An arginine juts from one helix of the target, an Hpt domain-containing protein from Lentisphaerota, its long, charged side chain set among small and aliphatic neighbors. A nanobody was mutated against this protein, each candidate being compared with the incumbent, the best design so far. None was made or assayed; all structures and binding effects are predictions.

Target: MVGIFPFDRDIWGAEKEGVAMKAEIRQYIVEELELDDEETIVMLLDSYTESLNKNLELLRESLQAGNITEAVGVAHAMKGASANIGAQPFFEVCRAIELVLKSGDVATGKKLLGDLLAMHEAFLREAL

Starting nanobody: QVQLQESGGGLVQAGGSLRLSCAVSGSIFDLAIMDWYRQAPGKQRELVASLVAGFLTIYADSVKGRFTITRDNAKNTVYLQMNSLKPEDTAVYYCHALGDDPDNPDAALEYWGQGTQVTVSS

Structure prediction before any mutation:
């Protein structure tokens, strides 16, 4: 992935409440994917949002059922989708969930899912 | 290869403060999770604080409000600021991290430091 925006993980982490993630995704789509058509940008954001909604439900259900192999797969898919659209904070948390579940730390994985759900709720409230 | 090295432990009176450092000898961005664990004599090692994805924090109930985990990317270092120290905080403190295993996608790479002693006297 060449030309990733100067999205500083450390700065983002400290300022996530004050930084609109949809705006950063838009910037990624325009600058890195070289797509500046508003209809295309909205379509990609909507598609990502729908994927995020579905996969969060699957992840929660998989963890509640003790289906760790499924949960790892869902977290992995969410990680990839987030990387492809430049949703760096979602990418990082999904990566962390995938890793703790692979290491057998289900309790931490569930805690991080709670954090991811809160991030998702905030994301949904952001303006397109 | 990633290596973790702790420093900053020592002897301190109850109510005092210490800051532990964990220097990373590889890219800190390769590590998705960085933690502090501690082990008191005769007890199992326990999680004290975790920094996930560089911004999400987890604390053991016994240290909430007193300890703070932070990361300095420019210095490739994770810190544990320990305030209002109590004798029950006496332990060896270990830095720990998880990263991706590029050679084995079904596993995570786990790294441990050698530990630093913290002793809190009354």
């Amino acid at each position: 992935m060449v030309g990733i925006f100067p999205f500083d993980r450390d700065i983002w982490g400290a300022e996530k409440e004050g930084v609109a993630m949809k705006a950063e995704i838009r910037q990624y789509i325009v600058e890195e994917l070289e797509l500046d058509d508003e209809e295309t940008i909205v379509m990609l954001l909507d598609s990502y949002t729908e994927s995020l909604n579905k996969n969060l439900e699957l992840l929660r259900e998989s963890l509640q059922a003790g289906n760790i192999t499924e949960a790892v797969g869902v977290a992995h898919a969410m990680k990839g989708a987030s990387a492809n659209i430049g949703a760096q904070p979602f990418f990082e948390v999904c990566r962390a969930i995938e890793l703790v579940l692979k290491s057998g730390d289900v309790a931490t994985g569930k805690k991080l899912l709670g954090d991811l759900l809160a991030m998702h709720e905030a994301f949904l409230r952001e303006a397109l | 290869q990633v290596q973790l090295q702790e420093s900053g432990g020592g002897l301190v009176q109850a109510g005092g403060s210490l800051r532990l450092s964990c220097a990373v000898s590889g890219s800190i961005f390769d590590l998705a999770i960085m933690d502090w664990y501690r082990q008191a004599p005769g007890k199992q090692r326990e999680l004290v604080a975790s920094l996930v994805a560089g911004f999400l924090t987890i604390y053991a109930d016994s240290v909430k409000g007193r300890f703070t985990i932070t990361r300095d990317n420019a210095k490739n270092t994770v810190y544990l600021q320990m305030n209002s120290l109590k004798p029950e905080d006496t332990a060896v403190y270990y830095c720990h991290a998880l990263g991706d295993d590029p050679d084995n996608p079904d596993a995570a790479l786990e790294y441990w430091g050698q530990g630093t002693q913290v002793t809190v006297s009354s």

Residues are numbered sequentially along each chain, without an antibody scheme. The starting nanobody could not be placed reliably on the target.

## Candidate 1: D100->N

The model indicated that D100->N, in CDR3, weakened the interface. The mutation removed a negative charge while preserving shape, but neither version had a dependable pose, so no contact explained the loss. The starting design remained the incumbent.

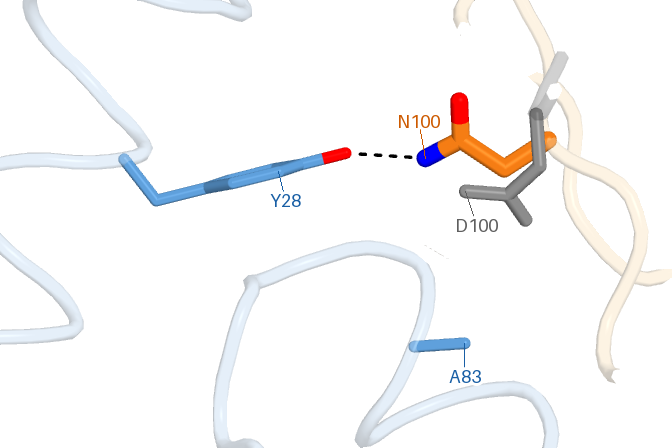
D100->N near target Y28 and A83, with the old binder laid onto the new pose (old side chain gray, new one orange, target residues blue). In every panel, a dashed line is a polar contact in that particular model; the description keeps to bonds found in a majority of the models.

## Candidate 2: I33->L

Modeling suggested that, upon I33->L in CDR1, the binder's affinity stayed about the same. Exchanging one hydrophobic isomer for another left the pose unresolved, and the mutation was not kept.

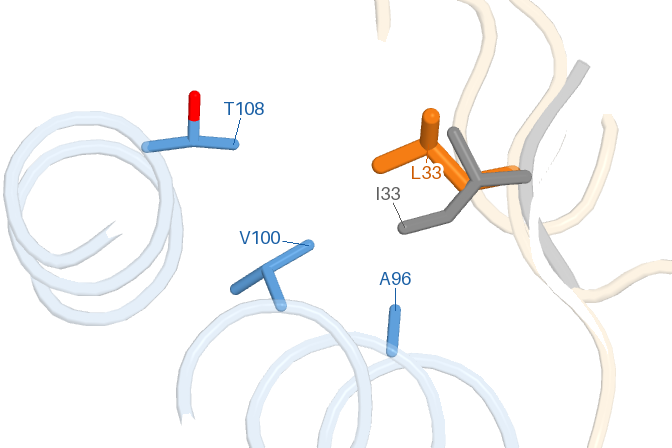
I33->L with target A96, V100 and T108.

## Candidate 3: A108->L

Adding A108->L to CDR3 was expected to make binding essentially no different. The alanine version had no reliable placement, whereas the leucine rested against target L99, K102 and S103. These contacts brought no clear advantage, and the incumbent stood.

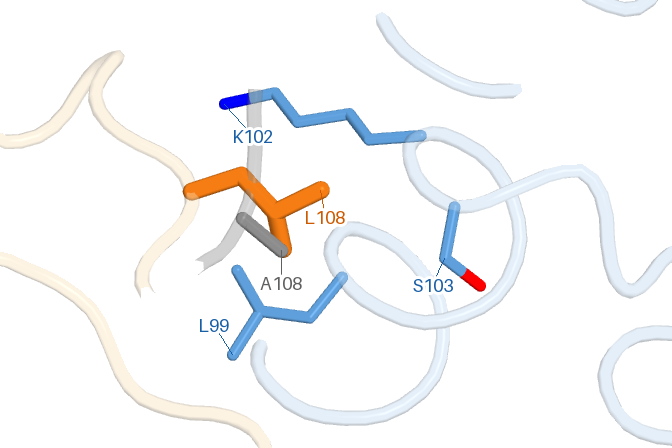
A108->L with target L99, K102 and S103.

## Candidate 4: L56->R and D100->T

According to the model, L56->R in CDR2 with D100->T in CDR3 weakened the interface. The pair added a positive charge and removed a negative one, but the pose stayed uncertain and neither mutation could be blamed alone. Both were discarded.

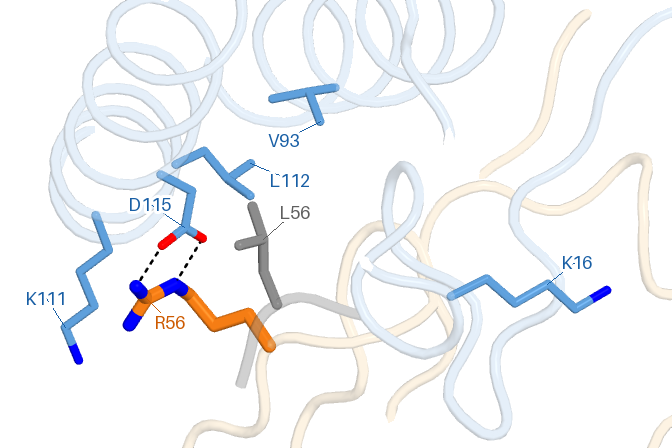
L56->R with target K16, V93, K111, L112 and D115.

## Candidate 5: L56->Y

Upon L56->Y in CDR2, the binder lost predicted affinity. Tyrosine brought a larger, more rigid side chain, but without a trustworthy pose the cause could not be traced. Leucine was retained.

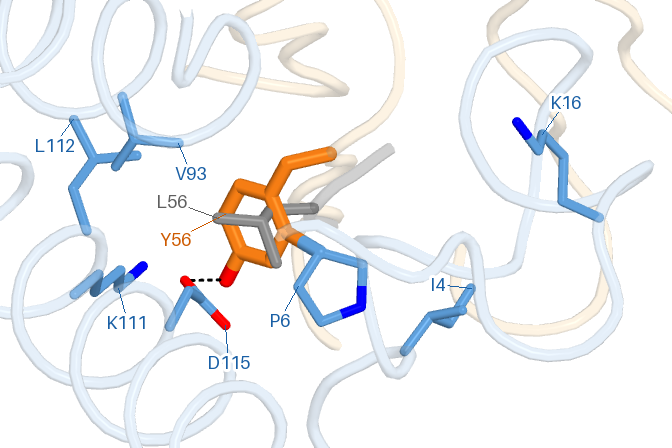
L56->Y with target I4, P6, K16, V93, K111, L112 and D115.

## Candidate 6: I58->R

Adding I58->R to CDR2 was predicted to make binding much tighter. A previously unplaced binder now had a defined pose, in which R58 formed a salt bridge with target D115, lay along target K111 and hydrogen-bonded to that lysine's backbone. Arginine's long stem and charged, hydrogen-donating tip probably supplied an anchor that isoleucine could not. This candidate became the incumbent.

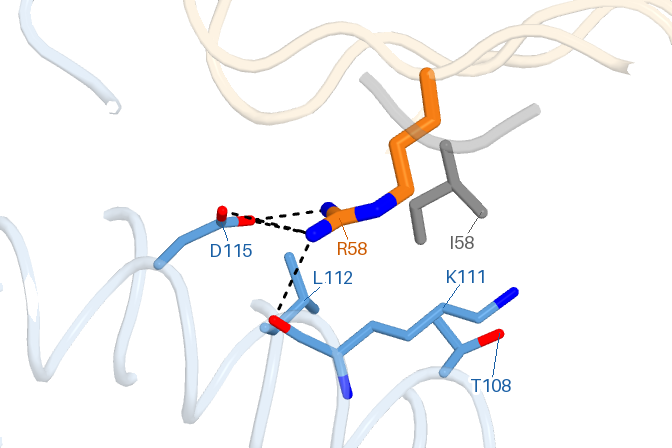
I58->R with target T108, K111, L112 and D115.

## Candidate 7: G54->D

The model indicated that G54->D, in CDR2, strengthened the interface. Glycine had made no persistent contact, and aspartate only grazed target F7, too little to explain the gain. Replacing a flexible glycine may have steadied the loop. D54 joined R58 in the incumbent.

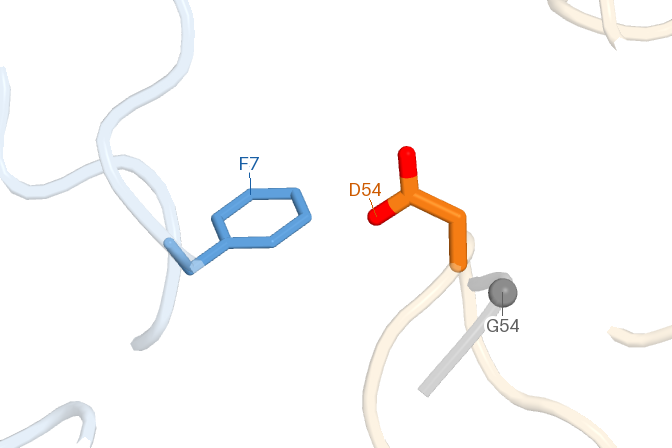
G54->D with target F7.

## Candidate 8: D54->G and D106->R

Modeling suggested that, upon D54->G in CDR2 and D106->R in CDR3, the binder lost affinity. The pose moved, and position 54 traded a glancing contact with target F7 for one with G13. Position 106 brushed target K102 either way. Undoing the earlier gain or bringing a positive charge near a lysine could each have contributed. Neither mutation was kept.

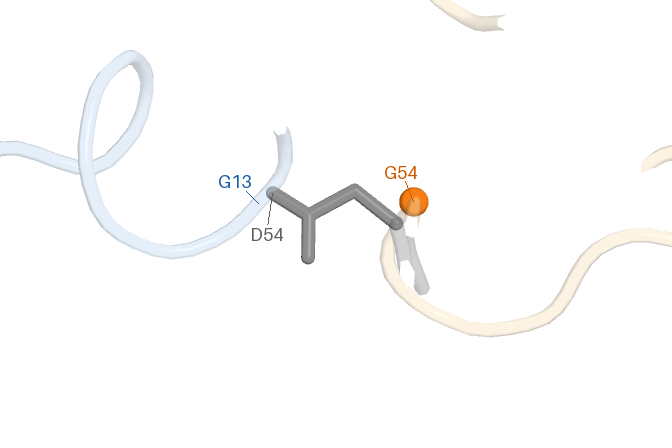
D54->G near target G13, with the old binder laid onto the new pose.

## Candidate 9: F29->Y and L31->D

Adding F29->Y and L31->D to CDR1 was expected to make binding weaker. Both original residues had lightly touched target R95; Y29 lost that contact, while D31 formed a salt bridge there.

The pose shifted as well. Binder D100 paired with target K102, I33 met target L99, and V52 moved from target A96 to L112. However, binder A32 and R58 lost their packing against target R95 and K111, respectively. The new salt bridges apparently did not repay the rearrangement, and the incumbent stood.

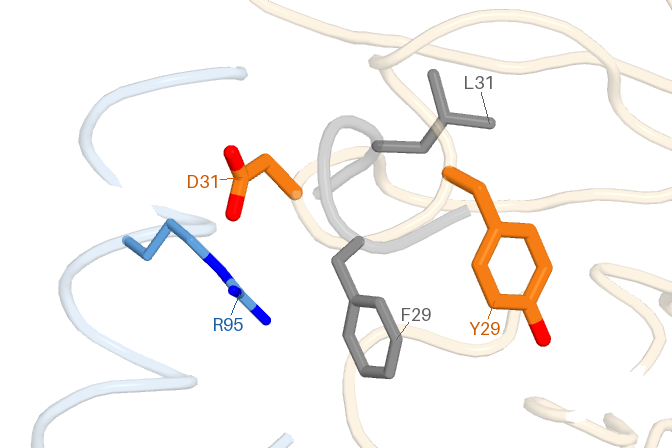
L31->D and F29->Y near target R95, with the old binder laid onto the new pose.

## Candidate 10: I28->T

In the model, I28->T in CDR1 left the interface about as strong as before. Neither side chain held a lasting contact with the target. Nearby, binder D30 gained a salt bridge with target R95, without evident benefit. The mutation was not carried forward.

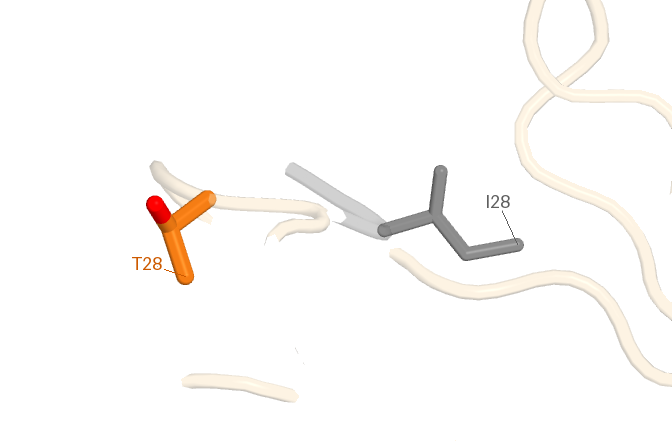
I28->T, with the old binder laid onto the new pose and no target residue close enough to draw.

## Candidate 11: L31->V and M34->V

Upon L31->V and M34->V in CDR1, the binder gained predicted affinity. Position 31 still only skimmed target R95, and position 34 still had no stable contact, so the contacts offered no explanation. The smaller, beta-branched valines may have favored a suitable loop shape, though their effects were not separated. Both entered the incumbent.

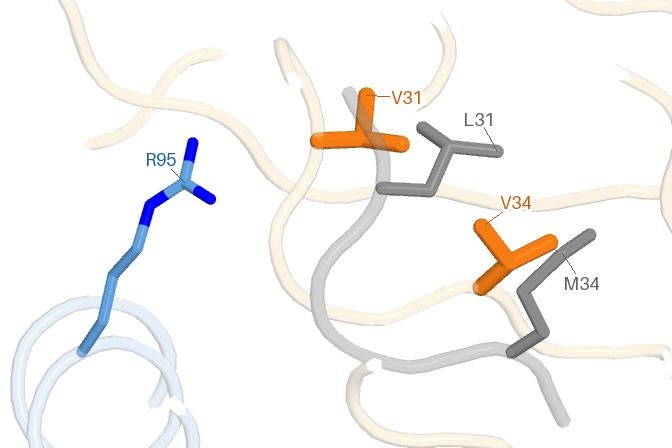
L31->V and M34->V with target R95.

## Candidate 12: L56->Y

Adding L56->Y to this incumbent's CDR2 was predicted to make binding much weaker. Leucine had rested against target D115. Tyrosine kept that contact, added a hydrogen bond to it and reached target F7 and L112, but binder R58 now sat close to the like charge of target K111. The ring may have crowded the neighboring anchor, so that more contact made a poorer fit. As in candidate 5, tyrosine was rejected.

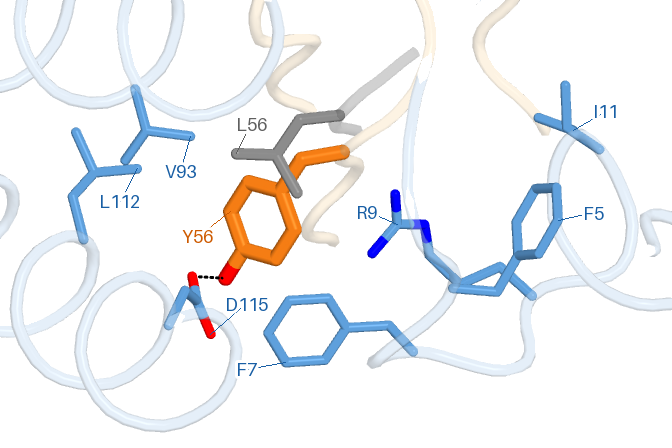
L56->Y with target F5, F7, R9, I11, V93, L112 and D115.

## Candidate 13: L56->I

The model indicated that L56->I left the strength of the interface roughly intact. Isoleucine kept the contact with target D115 and added V93. As the pose shifted, binder V52 reached target L112 and R71 formed a salt bridge with target E92. Against this, binder F55 lost target V93, L98 lost target S103, and D100 approached the like charge of target E98. Gains and losses seemed to cancel, and leucine stayed.

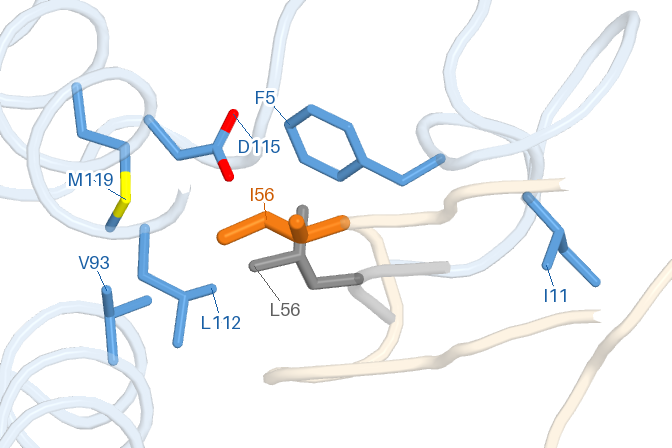
L56->I with target F5, I11, V93, L112, D115 and M119.

## Candidate 14: F55->V

Modeling suggested that, upon F55->V in CDR2, the binder retained its affinity. Valine nestled against target P89, E92, V93 and M119, just as phenylalanine had, implying that this patch did not require an aromatic ring. The incumbent kept F55.

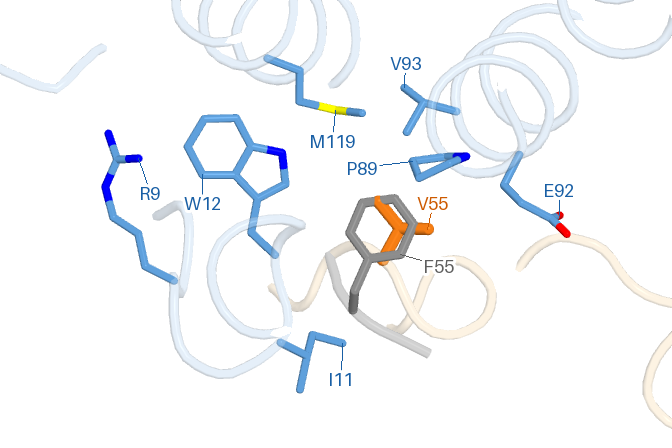
F55->V with target R9, I11, W12, P89, E92, V93 and M119.

## Candidate 15: R58->V

Introducing R58->V in CDR2 was expected to make binding much weaker. Valine still touched target K111 but lost the hydrogen bond to its backbone and the salt bridge with target D115. The pose slid: binder I33 and V52 met target V100 and L112, respectively, while F29 lost its backbone hydrogen bond to target R95. Like the original isoleucine, valine apparently could not anchor this edge, and arginine stayed.

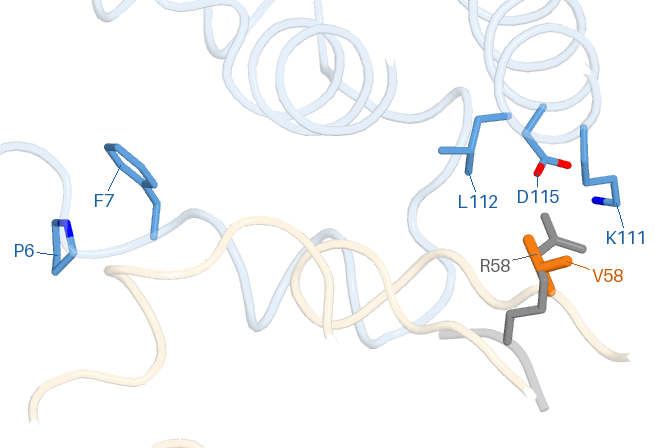
R58->V with target P6, F7, K111, L112 and D115.

## The resulting design

The best design was candidate 11, carrying L31->V, M34->V, G54->D and I58->R. It was predicted to bind far better than the start, with a moderately confident interface.

Final nanobody: QVQLQESGGGLVQAGGSLRLSCAVSGSIFDVAIVDWYRQAPGKQRELVASLVADFLTRYADSVKGRFTITRDNAKNTVYLQMNSLKPEDTAVYYCHALGDDPDNPDAALEYWGQGTQVTVSS

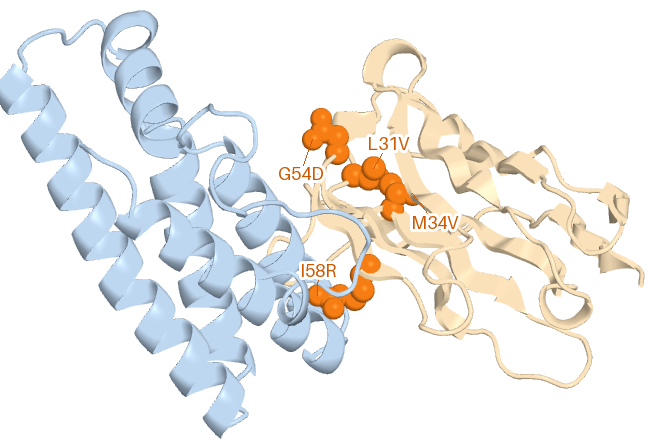
The final complex, with the target pale blue, the binder pale orange and side chains that differ from the start as orange spheres.

Above all, the predictions favored arginine at binder position 58, reaching target D115 and the backbone of K111. Beside it they favored an aliphatic residue at 56 and accepted phenylalanine or valine at 55. Aspartate was preferred to glycine at 54, where the final model showed a backbone hydrogen bond to target R9.

Target R95 was held by backbone hydrogen bonds from binder F29 and D30, packing from A32 and a salt bridge from D100, arguing for an acid at 100. Valines at 31 and 34 were favored as a pair. Binder V52 and A53 covered target A96 and E92. In CDR3, L98 lay across target L99, V100 and S103, A108 met target L99, and P105 made a backbone hydrogen bond to target K102.

The predictions argued against tyrosine at 56, short hydrophobic residues at 58, and pursuing extra salt bridges at the expense of existing packing.